The target, a TIGR02301 family protein from Hyphomonadaceae: MIRTSANTLRYAAVAIAFSISAVGAANGQEFRTTRQYQSTLTDLSRVLGQIHAMRVVCNGTDDQTWRDYMLNMLDVEAPSSGYLRSRLIDSFNRAYLDTQRDVSGCDASTTERETELFARGRTLSENLSLMAAGETP

The starting binder, a 119-residue nanobody: EVQLLESGGGEVQPGGSLRLSCAASGFTFSDYDMSWYRQAPGKQREWVSVIYTSGSTDYAESVKGRFTISRDNAKNTLYLQMSSLRAEDTAVYYCAKLPGLGSPGGIYWGQGTLVTVKP

The site lay on the target's helices, where hydrophobic residues such as Leu71, Ile89 and Leu97 sat among polar and charged ones such as Arg67, Asp90, Asn93 and Arg94. Numbering here is sequential along each chain and follows no antibody scheme. None of these binders was made or tested, and all structures and binding effects are predictions.

Each trial mutated the best design so far, called the template. The first template, the starting nanobody, could not be placed reliably on the target.

## Trial 1: I107E

This mutation put a negative charge in CDR3, replacing Ile107, whose contacts were unknown. The variant was predicted to underperform the template in binding the target. It had no dependable pose either, so no contact explained the loss.

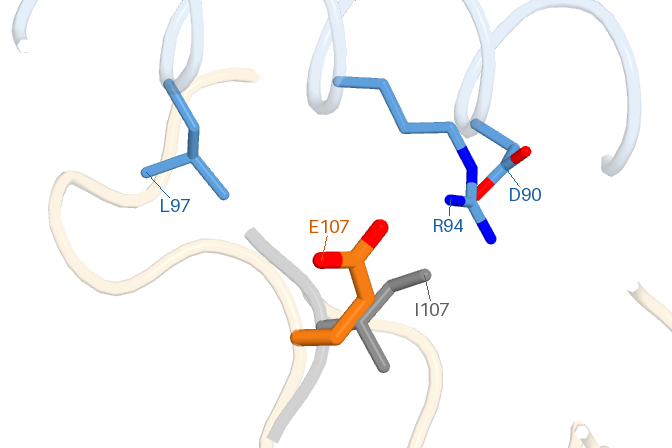
I107E near target Asp90, Arg94 and Leu97, with the old binder laid onto the new pose (old side chain gray, new orange, target residues blue). Here and below, any dashes link polar atoms that lie close in one sampled model; the text goes by what most predictions agree on, which may be fewer bonds.

## Trial 2: P99A

CDR3's Pro99, also without known partners, became alanine. With P99A introduced, predicted affinity fell. Removing a proline can loosen a loop, but with no settled pose that remained a guess.

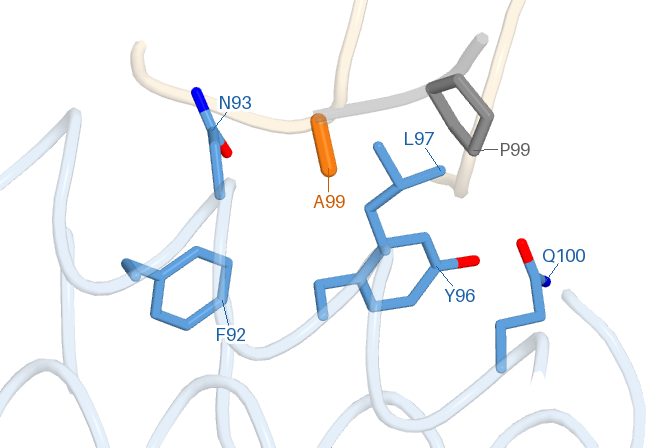
P99A with target Phe92, Asn93, Tyr96, Leu97 and Gln100.

## Trial 3: L98I+P99M+P104E+G105N

These mutations reshaped the unplaced CDR3, replacing a leucine, both prolines and a glycine. Their computed effect on binding was unfavorable. The pose stayed uncertain, and no single mutation could be blamed.

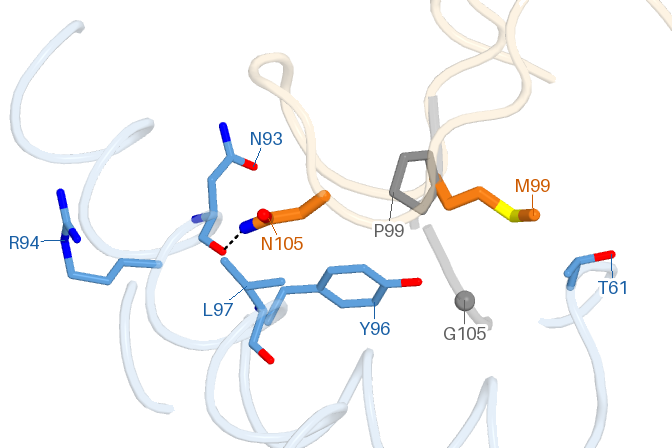
P99M and G105N near target Thr61, Asn93 and Tyr96, with the old binder laid onto the new pose.

## Trial 4: V50E

In CDR2, hydrophobic Val50, with no established contacts, became glutamate. Compared with the template, this produced looser predicted binding. No trustworthy pose emerged to show why.

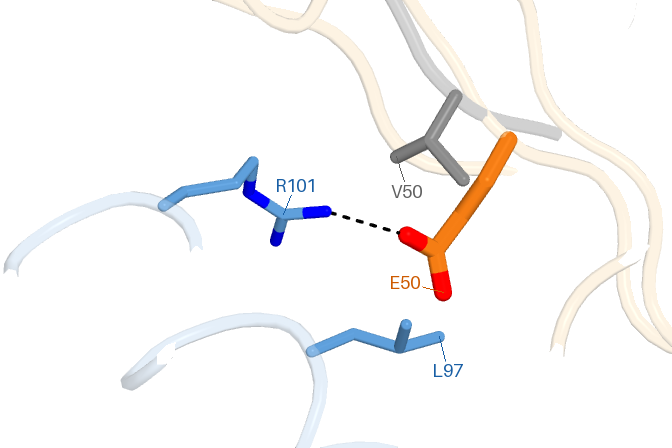
V50E with target Leu97 and Arg101.

## Trial 5: P104W

A bulky tryptophan replaced Pro104 in the still unplaced CDR3. The swap seemed to hurt modelled binding. The interface remained undefined, and the starting design stayed the template.

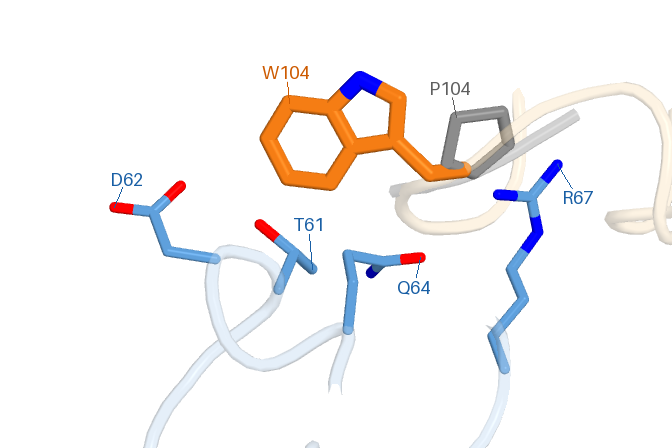
P104W with target Thr61, Asp62, Gln64 and Arg67.

## Trial 6: Y52F

This mutation removed just the hydroxyl from CDR2's Tyr52, whose partners were unknown. The variant was predicted to outperform the template by a wide margin and took its place.

The binder now had a well-defined pose, with Phe52 resting against target Arg94. An aromatic ring can lie along an arginine side chain, and the hydroxyl may have been crowded there or costly to bury.

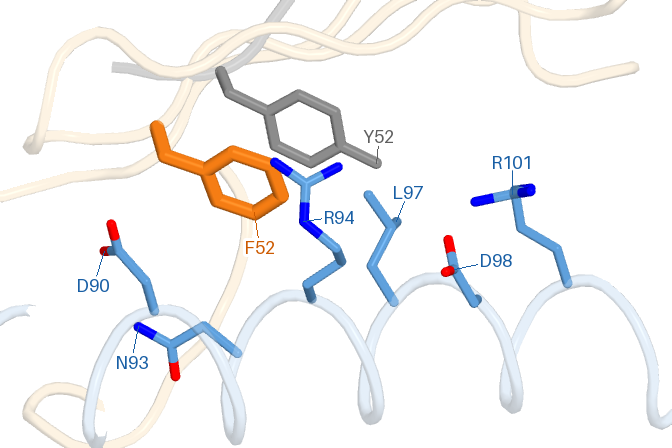
Y52F with target Asp90, Asn93, Arg94 and Leu97.

## Trial 7: S54K+T57E+G100S+P104D

In CDR2, Ser54 hydrogen-bonded to target Asp90, and Thr57 grazed target Arg94. In CDR3, Gly100 brushed target Arg67, Asn93 and Tyr96, while Pro104 leaned on target Gln64 and Arg67.

With all four replaced, predicted affinity fell sharply, and the pose became unreliable. Losing the serine's hydrogen bond or the proline's packing could have contributed.

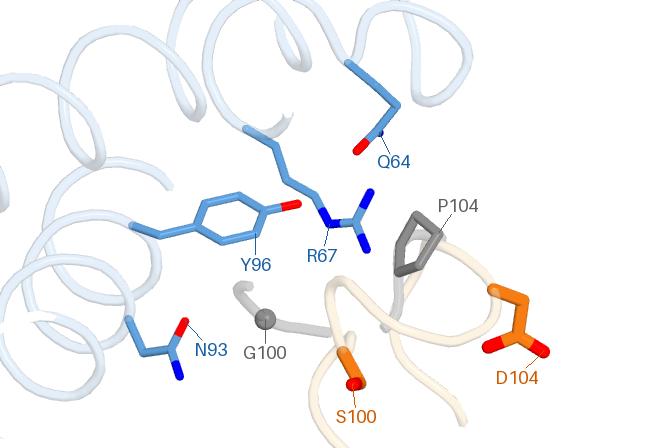
P104D and G100S laid onto the template's pose, near target Gln64, Arg67, Asn93 and Tyr96.

## Trial 8: F52Y+S56Y+P99F+L101K

Binder Phe52 lay against target Arg94, which binder Ser56 skimmed, and binder Pro99 rested on target Tyr96. CDR3's Leu101 nestled among target Met70, Leu71, Ile89 and Phe92, its backbone hydrogen-bonding to target Arg67 and Asn93.

The predicted effect was strongly unfavorable, and no clear pose survived. Lysine is a poor match for a hydrophobic pocket, and the hydroxyl was back at position 52. Both were plausible causes, though neither was isolated here.

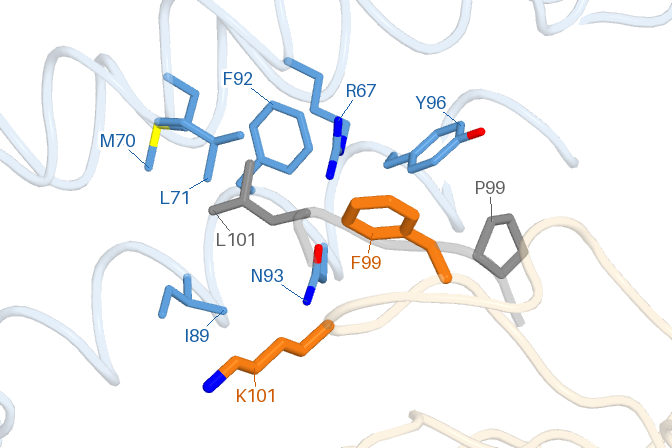
L101K and P99F laid onto the template's pose, near target Met70, Leu71, Ile89, Phe92 and Tyr96.

## Trial 9: I107E

This mutation returned on the Phe52 template, where Ile107 made only glancing contact with target Gln100. It seemed to hurt modelled binding badly, and the binder could no longer be placed. So faint a contact did not explain so large a loss.

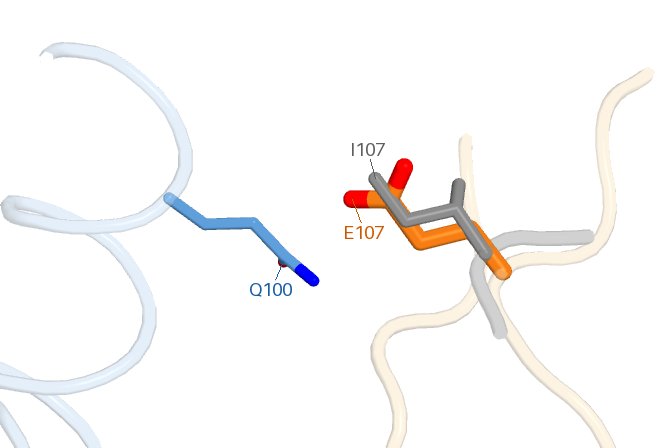
I107E laid onto the template's pose, near target Gln100.

## Trial 10: G102L

CDR3's Gly102, which just reached target Arg67, became leucine. The variant far outperformed the template in predicted binding, so G102L was carried forward with Y52F.

Leu102 lightly touched target Arg67, Leu71 and Ile89, while binder Pro104 lost its packing against target Gln64. The leucine may have covered more of the hydrophobic patch or steadied the loop, though the new contacts were modest for such a gain.

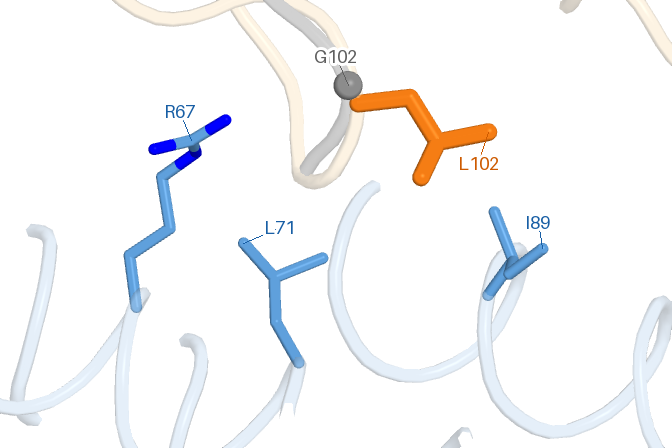
G102L with target Arg67, Leu71 and Ile89.

## Trial 11: F52N+S56N+G100A+I107E

Binder Phe52 now packed against target Asn93 and Arg94. The other three binder residues touched lightly: Ser56 at target Asp90 and Arg94, Gly100 at target Arg67, Asn93 and Tyr96, and Ile107 at target Gln100.

With these mutations introduced, computed affinity dropped steeply, leaving no dependable pose. The missing ring was one suspect, and I107E, already harmful alone, was another.

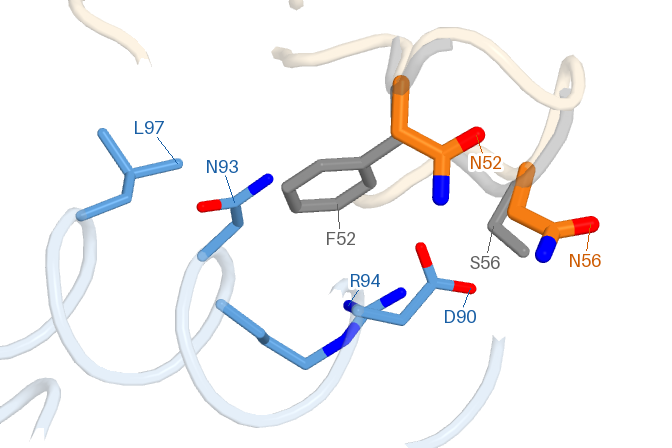
F52N and S56N laid onto the template's pose, near target Asp90, Asn93, Arg94 and Leu97.

## Trial 12: D33T+L98M+L102F+I107E

CDR1's Asp33 grazed target Asn93, and CDR3's Leu98 sat against target Leu97. Binder Leu102 skimmed target Arg67, Leu71 and Ile89, as binder Ile107 did target Gln100.

The prediction was strongly unfavorable, although a pose remained. Binder Thr33 brushed target Asn93 and Leu97, and binder Met98 kept the leucine's contact. Binder Phe102 packed against target Leu71 and Ile89, and binder Phe52 gained target Asp90. However, binder Glu107 had no stable partner, and binder Val50 came off target Leu97. Added packing was no guarantee of improvement, and the contacts singled out no cause.

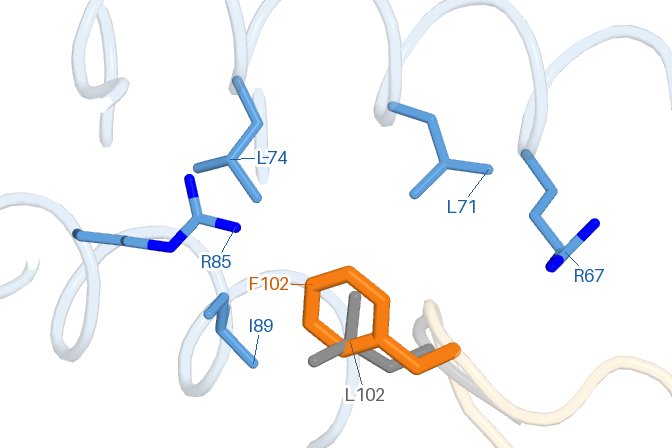
L102F with target Arg67, Leu71, Leu74, Arg85 and Ile89.

## Trial 13: D33F

Binder Asp33, at the edge of target Asn93, became phenylalanine. This produced looser predicted binding than the template's. The ring nevertheless packed against target Asn93 and Leu97, so the contacts did not account for the decline.

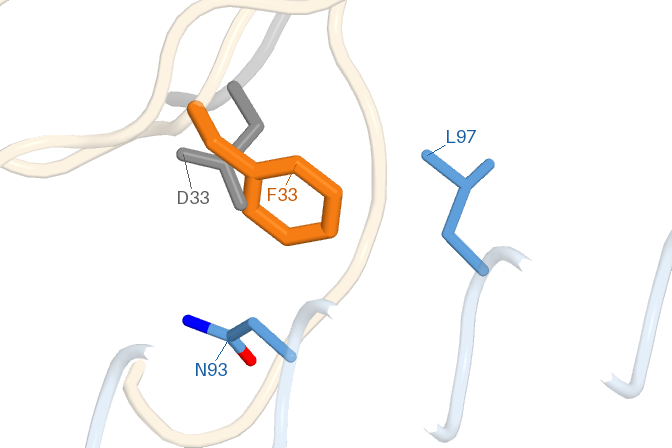
D33F with target Asn93 and Leu97.

## Trial 14: P104G

Binder Pro104, which rested on target Arg67, became glycine. The change appeared to hurt computed binding.

Gly104 only grazed that arginine, although binder Leu102 settled more closely against target Ile89. The proline ring probably supplied both contact and loop shape, consistent with the losses in every other trial that replaced it.

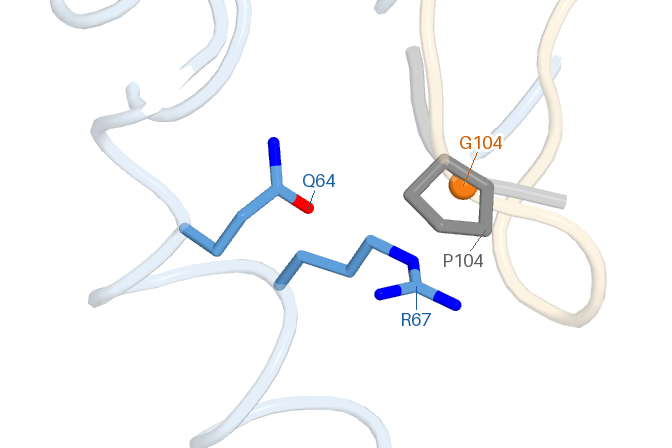
P104G with target Gln64 and Arg67.

## Trial 15: D33F+T57A+G106E+I107E

Binder Asp33, Thr57, Gly106 and Ile107 made marginal contacts with target Asn93, Arg94, Thr61 and Gln100, respectively. The variant was predicted to outperform the template, and all four mutations were kept.

Binder Phe33 packed against target Asn93 and Leu97, binder Ala57 still brushed target Arg94, and neither glutamate held a lasting contact. In CDR2, Phe52 gained packing with target Asp90 and Leu97, and Thr53 gained a backbone hydrogen bond to that aspartate. Meanwhile, binder Val50 and Leu98 lost their packing against target Leu97, as did binder Pro99 against target Tyr96.

D33F and I107E had each lost alone, so their effects seemed to depend on context. The combination may have shifted the binder's grip toward CDR1 and CDR2.

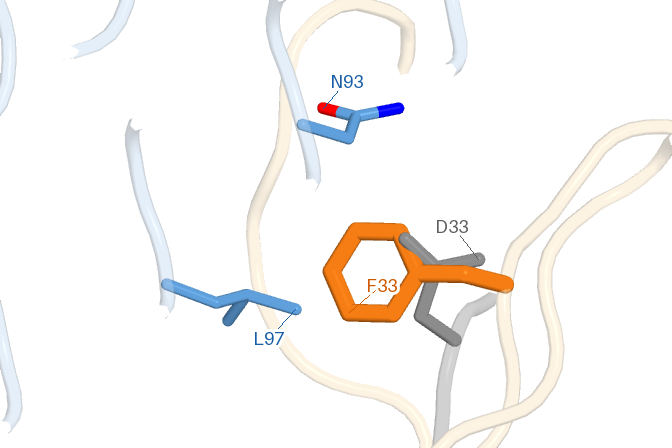
D33F with target Asn93 and Leu97.

## Trial 16: F52E+S56D+G100E+L101Y

Binder Phe52 lay against target Asp90, Asn93, Arg94 and Leu97, and binder Ser56 hydrogen-bonded to that arginine. In CDR3, Gly100 skimmed target Arg67 and Asn93, while its neighbor Leu101 filled the hydrophobic pocket.

With these replaced, predicted affinity plunged, and the pose was no longer reliable. New acids near target Asp90 may have been repelled, and tyrosine may have been too large or polar for the pocket.

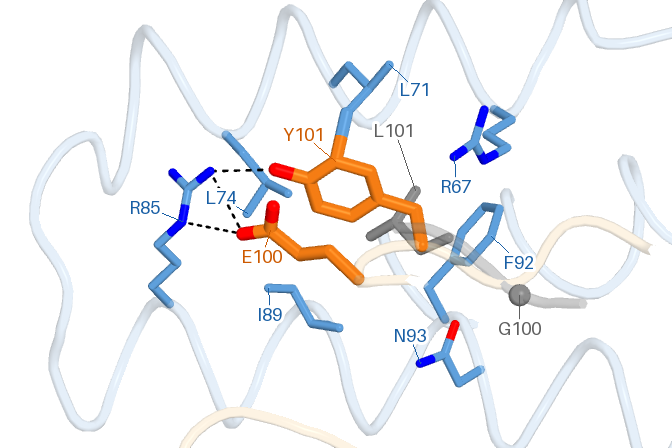
L101Y and G100E laid onto the template's pose, near target Arg67, Leu71, Ile89, Phe92 and Asn93.

## What the target wants

The best design came from trial 15. It carried D33F+Y52F+T57A+G102L+G106E+I107E and was predicted to bind far better than the start.

Its sequence: EVQLLESGGGEVQPGGSLRLSCAASGFTFSDYFMSWYRQAPGKQREWVSVIFTSGSADYAESVKGRFTISRDNAKNTLYLQMSSLRAEDTAVYYCAKLPGLLSPGEEYWGQGTLVTVKP

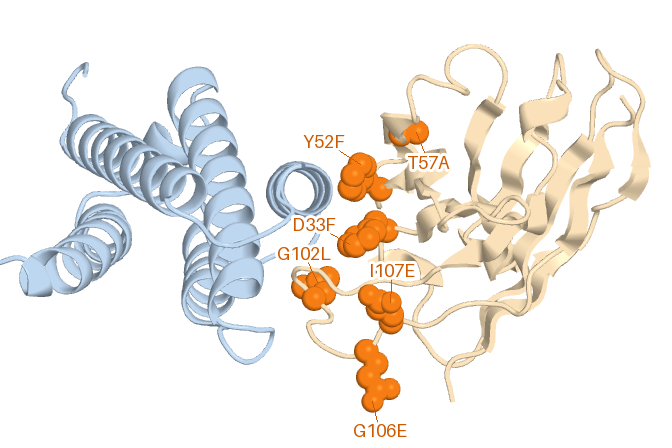
The final complex, with the target pale blue, the binder pale orange and side chains that differ from the start as orange spheres.

The predictions favored two anchors. In CDR2, they preferred phenylalanine at position 52, lying across target Asp90, Asn93, Arg94 and Leu97. Small polar binder residues supported it: Thr53 and Ser54 hydrogen-bonded to target Asp90, and Ser56 to target Arg94. Binder Asp58 formed a salt bridge with that arginine, though it sat close to the like charge of target Asp98. Framework Trp47 added packing against target Arg101.

In CDR3, the favored arrangement kept Leu101 among target Met70, Leu71, Ile89 and Phe92, with its backbone bonded to target Arg67 and Asn93. Leucine beat glycine at binder position 102, and proline at 104 suited target Arg67.

The predictions argued against restoring the hydroxyl at binder position 52 or replacing Pro104. Charged or polar residues at 52 and 101 also looked risky, although most were tried only in combinations. Binder Phe33 and Glu107 were disfavored alone, and were favored only together with T57A and G106E.